The target is a UPF0149 family protein from Endonucleobacter: MSGNQSNESNVSFNELANMLAKINCSHCPSEIQGTLCGQLSAGLRFSATQWLQYASCMLDDKNLNNNCKSLISRLYTVTLEQLEDPDFPIALMLPDDNKAIQLRTEALGIWCQSFLSGFGEGQVKEPLNDDIKEVLQDFSNIAQIENSINESENAERDLLEVYEYVRAALVSMFFEINHHQKLDLAVLDTLH

The starting design is a 64-residue minibinder: MRRRTKLDEYTDEEAEEVVLKQKDHIMEDLYKVYPPDEEPTPLINKIFRLFDRELRKIRERRRQ

Structure prediction before any mutation:
């Protein structure tokens, strides 16, 4: 437990994937963080209980043991802190760089598709401006890019460019909506 | 770790600092693979435009 003040700051892809496998869950970590980032960008905020209830539903109502609950709760806290903290850039929840490019590309597509689903749940009420619409369209297109990157002569460079675009677009979306437009957790509570 | 309960409590100066630091991190990662003497790709130009838009909005508010 030494140095564990960072347990709220460190959730790895492998750690979460291993936990999901132990409960026979086929969902990938990219889906969970992508959905969460979409929700947070749209201005949704959850209590710890609400987030765990949502995560259980997303994972097909699996019984979450205490270790899984702790890890999923940490994911929420760390992800929000990374979006708000100037010293810690958000890292997208994807397989390690030493994994096959096909797996990493697929995970990035899943992340983007899950972002769109989570963002839609926020029910942003104002008309979306053109900058937001462009990002949402780009995420939709990225969800479909697996074959074009995998066939490229510079696949690693192409994936890096797309990864960094997604990260920049996420930061832009988050600030556009949460710094300039104020939404609160009361919206989520009324949906129960 | 500096915690804020709501992002709307950031001043425009604090928001500018966050956006600039996020841009710097992203550009640093890109320069490791994409040397600065190459022409930016269309996707890299989109990254520039995203940050320029957010910074422009913050800076206009600071002048008021």
């Amino acid at each position: 437990m030494s140095g564990n003040q960072s347990n709220e700051s460190n959730v790895s892809f492998n750690e979460l994937a291993n936990m999901l496998a132990k409960i026979n869950c086929s969902h990938c970590p990219s889906e969970i963080q992508g959905t969460l980032c979409g929700q947070l960008s749209a201005g949704l905020r959850f209590s710890a209980t609400q987030w765990l209830q949502y995560a259980s539903c997303m994972l097909d109502d699996k019984n979450l043991n205490n270790n899984c609950k702790s890890l999923i709760s940490r994911l929420y806290t760390v992800t929000l802190e990374q979006l708000e903290d100037p010293d810690f850039p958000i890292a997208l929840m994807l397989p390690d760089d030493n994994k096959a490019i096909q797996l990493r590309t697929e995970a990035l597509g899943i992340w983007c598709q899950s972002f769109l689903s989570g963002f839609g749940e926020g029910q942003v009420k104002e008309p979306l401006n053109d900058d937001i619409k462009e990002v949402l369209q780009d995420f939709s297109n990225i969800a479909q890019i697996e074959n074009s990157i995998n066939e490229s002569e510079n696949a690693e460079r192409d994936l890096l460019e797309v990864y960094e675009y997604v990260r920049a677009a996420l930061v832009s979306m988050f600030f556009e909506i949460n710094h300039h437009q104020k939404l609160d957790l009361a919206v989520l509570d009324t949906l129960h | 770790m500096r915690r804020r309960t709501k992002l709307d409590e950031y001043t425009d100066e604090e928001a500018e600092e966050v956006v600039l630091k996020q841009k710097d991190h992203i550009m640093e990662d890109l320069y490791k693979v994409y040397p600065p003497d190459e022409e930016p790709t269309p996707l890299i130009n989109k990254i520039f435009r995203l940050f320029d838009r957010e910074l422009r909005k913050i800076r206009e508010r600071r002048r008021q």

The binder's two helices lie along a target helix running from Arg157 to Asn178, with further contacts around Pro86, Asp131 and His179. Every structure and every effect on binding described here is computed, not measured. Each variant carries mutations in the binder and is compared with the baseline, the best design so far.

Is the variant with tyrosine 34 to methionine and leucine 43 to alanine predicted to out-bind the baseline? No, it falls short. Tyr34 rests against target Arg157, whereas methionine finds no steady partner. Leu43 touches target Glu161, Val162 and Tyr165, but alanine reaches only Glu161. The combined loss of packing may explain the drop.

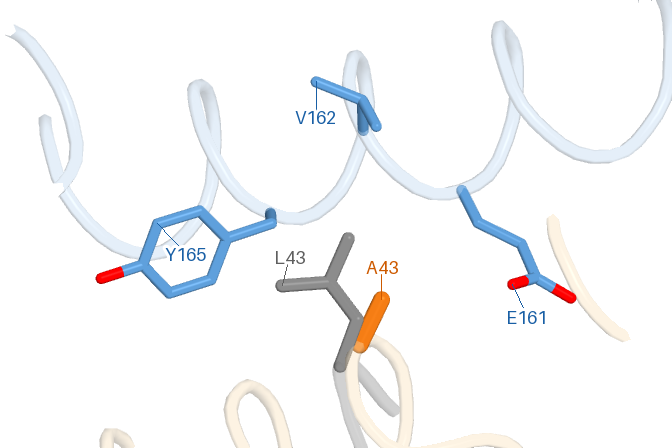
Leucine 43 to alanine near target Glu161, Val162 and Tyr165, with the old side chain gray, the new one orange and target residues blue. In every panel, a dashed line is a polar contact in that particular model; the discussion ignores those that don't recur across predictions.

Do lysine 46 to proline and arginine 61 to asparagine help or hurt predicted binding? They hurt badly. Lys46 forms salt bridges with target Glu134 and Asp138 and leans on Tyr165, while Arg61 hydrogen-bonds to target His180. The variant cannot be placed reliably on the target. Proline is the likelier culprit, since it removes a charge and tends to break helices.

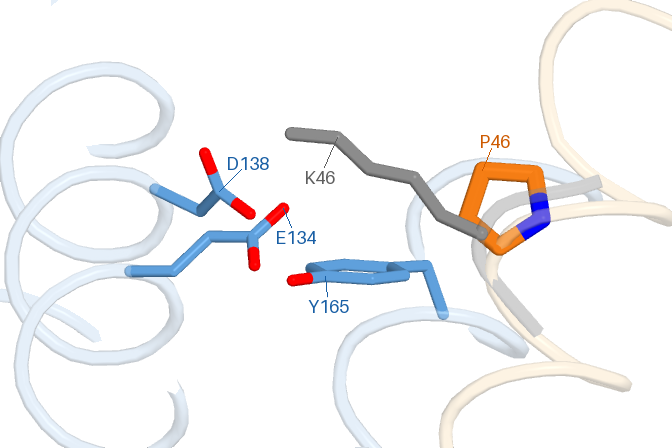
Lysine 46 to proline near target Glu134, Asp138 and Tyr165.

With lysine 21 to phenylalanine and valine 33 to serine, is the modelled binder stronger or weaker? Neither; it is about equivalent. Phe21 keeps the contact with target Pro86 but gives up the salt bridge to Asp87. Ser33 only grazes target Leu160, where valine meets both it and Arg157. These contacts appear dispensable.

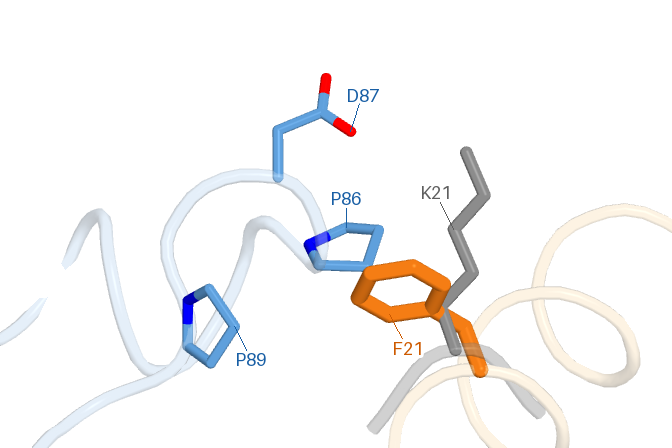
Lysine 21 to phenylalanine near target Pro86, Asp87 and Pro89.

What do tyrosine 34 to phenylalanine and isoleucine 44 to leucine do to predicted binding? They leave it essentially unchanged. Phe34 still lies against target Arg157 and adds Glu161. Position 44 trades packing against Glu161 for a backbone hydrogen bond to it. Both mutations are conservative, and the tyrosine hydroxyl seems unnecessary.

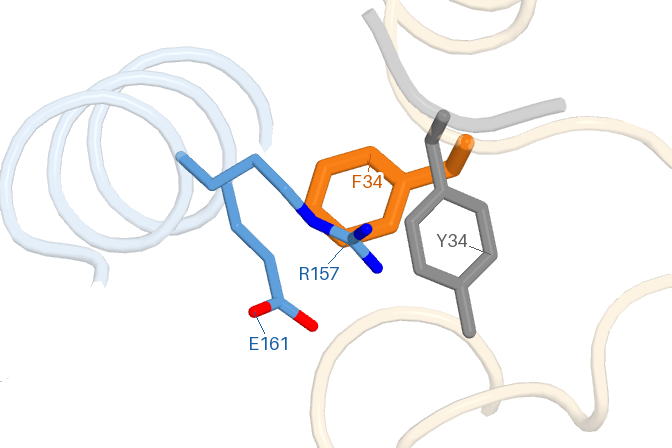
Tyrosine 34 to phenylalanine near target Arg157 and Glu161.

Can leucine 43 to alanine with isoleucine 47 to threonine beat the baseline in the model? No, it ties. Ala43 again touches only target Glu161, and Thr47 keeps Tyr165 while losing Glu164 and Ala168. The binder shifts, bringing its Tyr10 against target Glu84 and Phe174, which may compensate. Alanine at 43 is therefore not always costly.

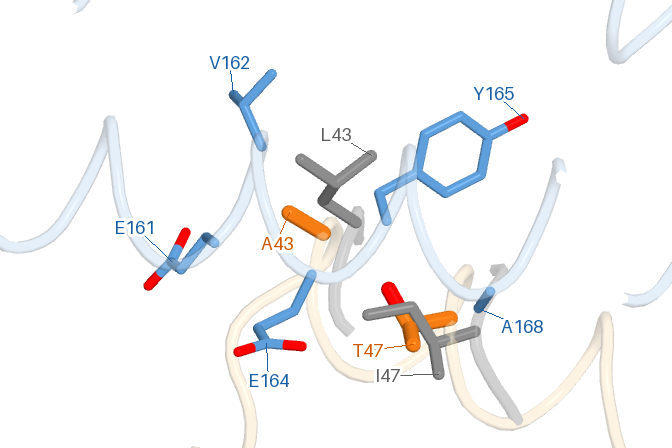
Isoleucine 47 to threonine and leucine 43 to alanine near target Glu161, Val162, Glu164, Tyr165 and Ala168.

Are tyrosine 34 to glutamine and arginine 61 to histidine expected to help or hurt? Neither. Gln34 merely brushes target Arg157, and His61 exchanges the hydrogen bond with target His180 for contact with Leu183. Neither the ring at 34 nor the arginine at 61 looks essential, which strengthens the case against the earlier proline.

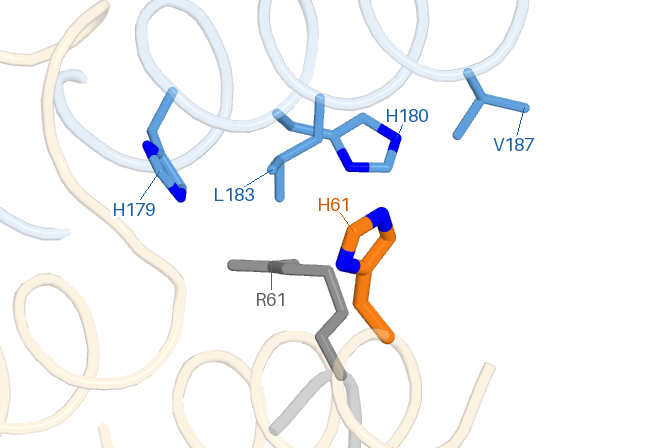
Arginine 61 to histidine near target His179, His180, Leu183 and Val187.

Do methionine 1 to valine and isoleucine 26 to asparagine give a stronger or a weaker predicted binder? A much weaker one. Position 1 has no lasting target contact either way. Ile26 nestles against target Glu164, Arg167 and Ala168, whereas asparagine hydrogen-bonds to the side chain and backbone of Glu164. Those bonds probably cannot repay the loss of nonpolar packing.

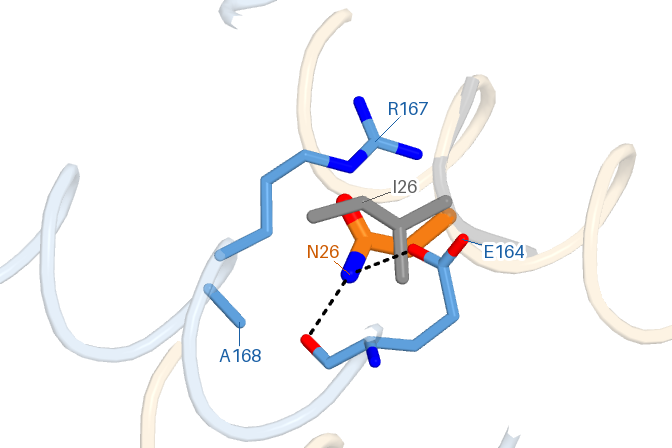
Isoleucine 26 to asparagine near target Glu164, Arg167 and Ala168.

How do valine 18 to alanine and isoleucine 26 to tyrosine affect computed binding? They impair it severely. Ala18 still touches target Pro86 and Phe175, though with a smaller side chain. Tyr26 keeps target Arg167 and Ala168, loses Glu164 and hydrogen-bonds to the Arg167 backbone. Binder Glu54 also parts from target Ser172. These modest changes do not clearly explain so large a drop.

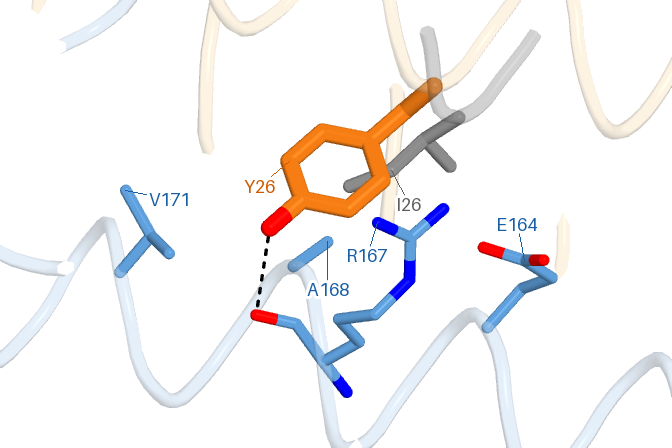
Isoleucine 26 to tyrosine near target Glu164, Arg167, Ala168 and Val171.

Is the variant with aspartate 12 to asparagine and phenylalanine 51 to tyrosine expected to outdo the baseline? No, it does worse. Asn12 loses the hydrogen bond to target His179. Tyr51 still meets target Ala168, but brings a hydroxyl toward a nonpolar spot, and binder Ile26 and Ile44 each lose a contact. Either mutation could be responsible.

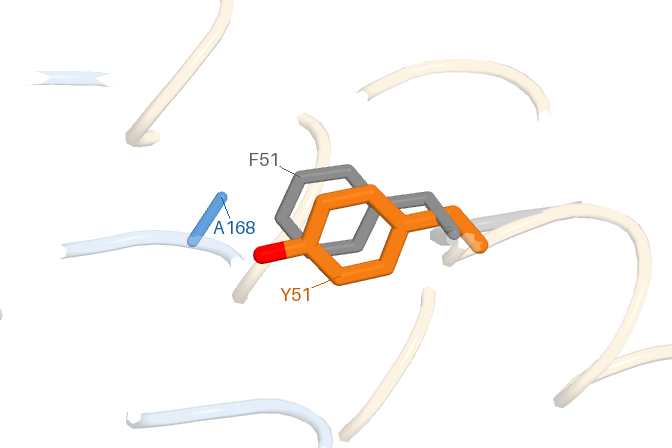
Phenylalanine 51 to tyrosine near target Ala168.

In the model, do glutamine 22 to methionine and isoleucine 26 to tyrosine help or hurt? They help, and this variant becomes the baseline. Gln22 touches only target Val171, while flexible, nonpolar methionine spans Pro86, Val171 and Phe175. Tyr26 now lies against target Pro89, Arg167 and Val171 and hydrogen-bonds to the Ile90 backbone. The same tyrosine fares poorly alongside Ala18 and Gln22, so its value seems to depend on its neighbors.

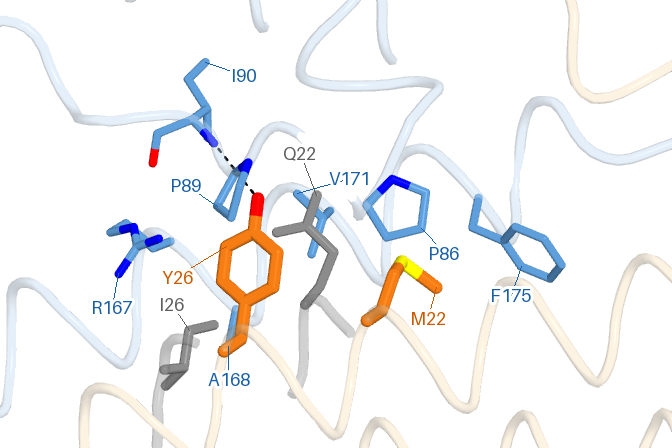
Isoleucine 26 to tyrosine and glutamine 22 to methionine near target Pro86, Pro89, Ile90, Arg167, Val171 and Phe175.

With leucine 30 to threonine and glutamate 54 to leucine added, is the predicted binder stronger or weaker? Stronger, and both mutations join the baseline. Thr30 has only a faint contact with target Glu164, on which leucine rests. Glu54 touches target Phe175 but sits near the like-charged Glu176, whereas Leu54 packs against both. Replacing repulsion with nonpolar contact plausibly explains the gain.

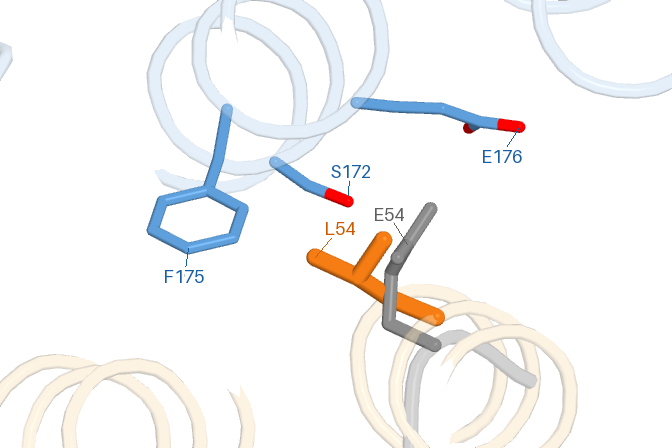
Glutamate 54 to leucine near target Ser172, Phe175 and Glu176.

What is the expected effect of arginine 4 to phenylalanine and threonine 30 to leucine? Binding stays about the same. Arg4 skims target Glu84, while Phe4 settles against Glu84, Asp85 and Pro86. Position 30 hardly meets target Glu164 with either side chain. Restoring leucine at no apparent cost suggests that Leu54 drives the preceding gain.

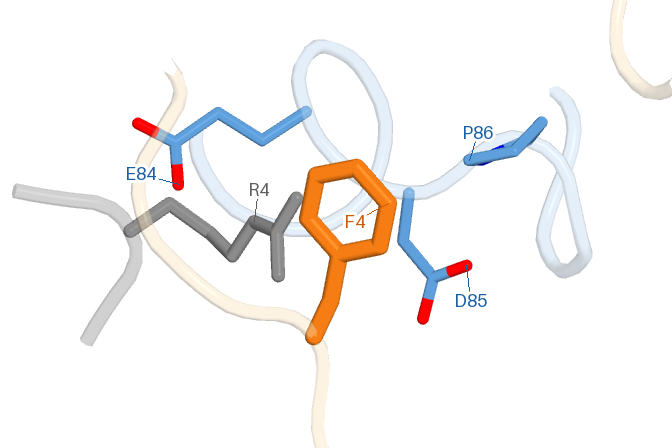
Arginine 4 to phenylalanine near target Glu84, Asp85 and Pro86, with the old binder laid onto the new pose.

Can threonine 5 to serine with aspartate 29 to arginine surpass the baseline's predicted binding? No, it binds less well. Ser5 turns a glancing contact with target Glu84 into a hydrogen bond. Asp29 pairs with target Arg167 while sitting near Glu164; arginine instead pairs with Glu164 and faces the like charge of Arg167. Binder Tyr26 also loses target Pro89 and Ile90, so the charge reversal may unseat it.

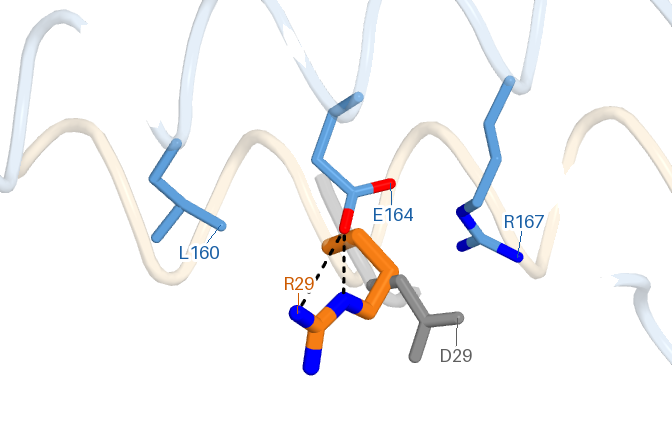
Aspartate 29 to arginine near target Leu160, Glu164 and Arg167.

Do arginine 4 to phenylalanine and threonine 5 to serine help or hurt modelled binding? Neither. Phe4 makes no stable contact this time, while Ser5 again hydrogen-bonds to target Glu84. The serine appears harmless, which points to Arg29 as the cause of the preceding loss.

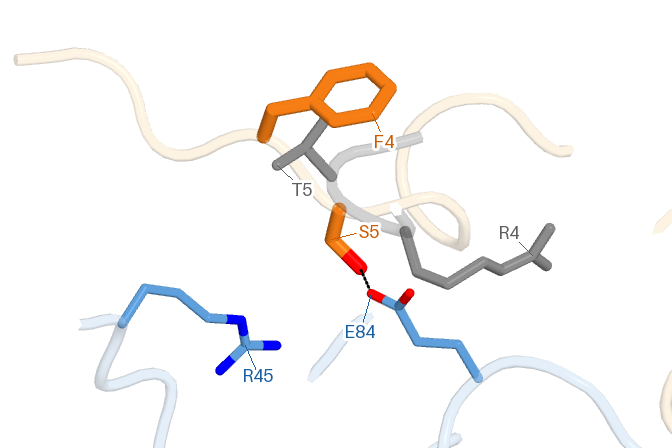
Arginine 4 to phenylalanine and threonine 5 to serine with target Arg45 and Glu84, the old binder laid onto the new pose.

Do threonine 11 to glutamate and leucine 43 to tyrosine make a stronger or a weaker binder in the model? Neither; it is comparable. Position 11 moves from light contact with target His179 and Lys182 to packing against Leu183. Tyr43 keeps target Val162 and Tyr165 and swaps Glu161 for Ile142. Binder Leu7 meanwhile leaves target Phe174, Phe175 and Asn178, perhaps offsetting any gain.

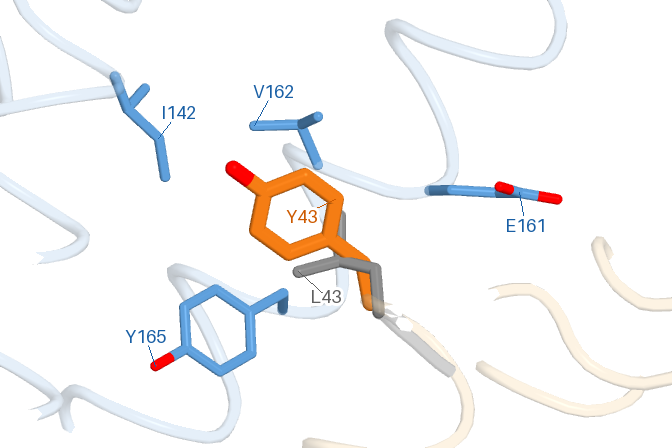
Leucine 43 to tyrosine near target Ile142, Glu161, Val162 and Tyr165.

The best design overall, predicted to bind more strongly than the start, carries Met22, Tyr26, Thr30 and Leu54: MRRRTKLDEYTDEEAEEVVLKMKDHYMEDTYKVYPPDEEPTPLINKIFRLFDRLLRKIRERRRQ

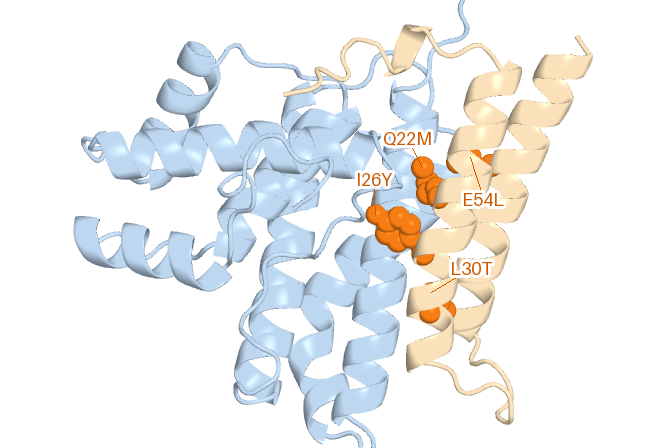
The final complex, with the target pale blue, the binder pale orange and side chains that differ from the start as orange spheres.

The predictions favor nonpolar cover for target Pro86, Val171 and Phe175, supplied by binder Val18, Met22 and Leu54. Position 26 favors a sizeable, mostly nonpolar side chain, with tyrosine doing well in the company of Val18 and Met22. Binder Ile47, Leu50 and Phe51 cover the stretch from target Tyr165 to Val171. Around this core, the favored design pairs binder Asp29 with target Arg167 and binder Lys46 with target Glu134 and Asp138. Binder positions 4, 5, 21, 30, 33, 34, 43 and 61 appear more forgiving. Although mutations always come in pairs here, the predictions argue against proline at 46, asparagine at 26, arginine at 29 and a negative charge at 54, beside target Glu176.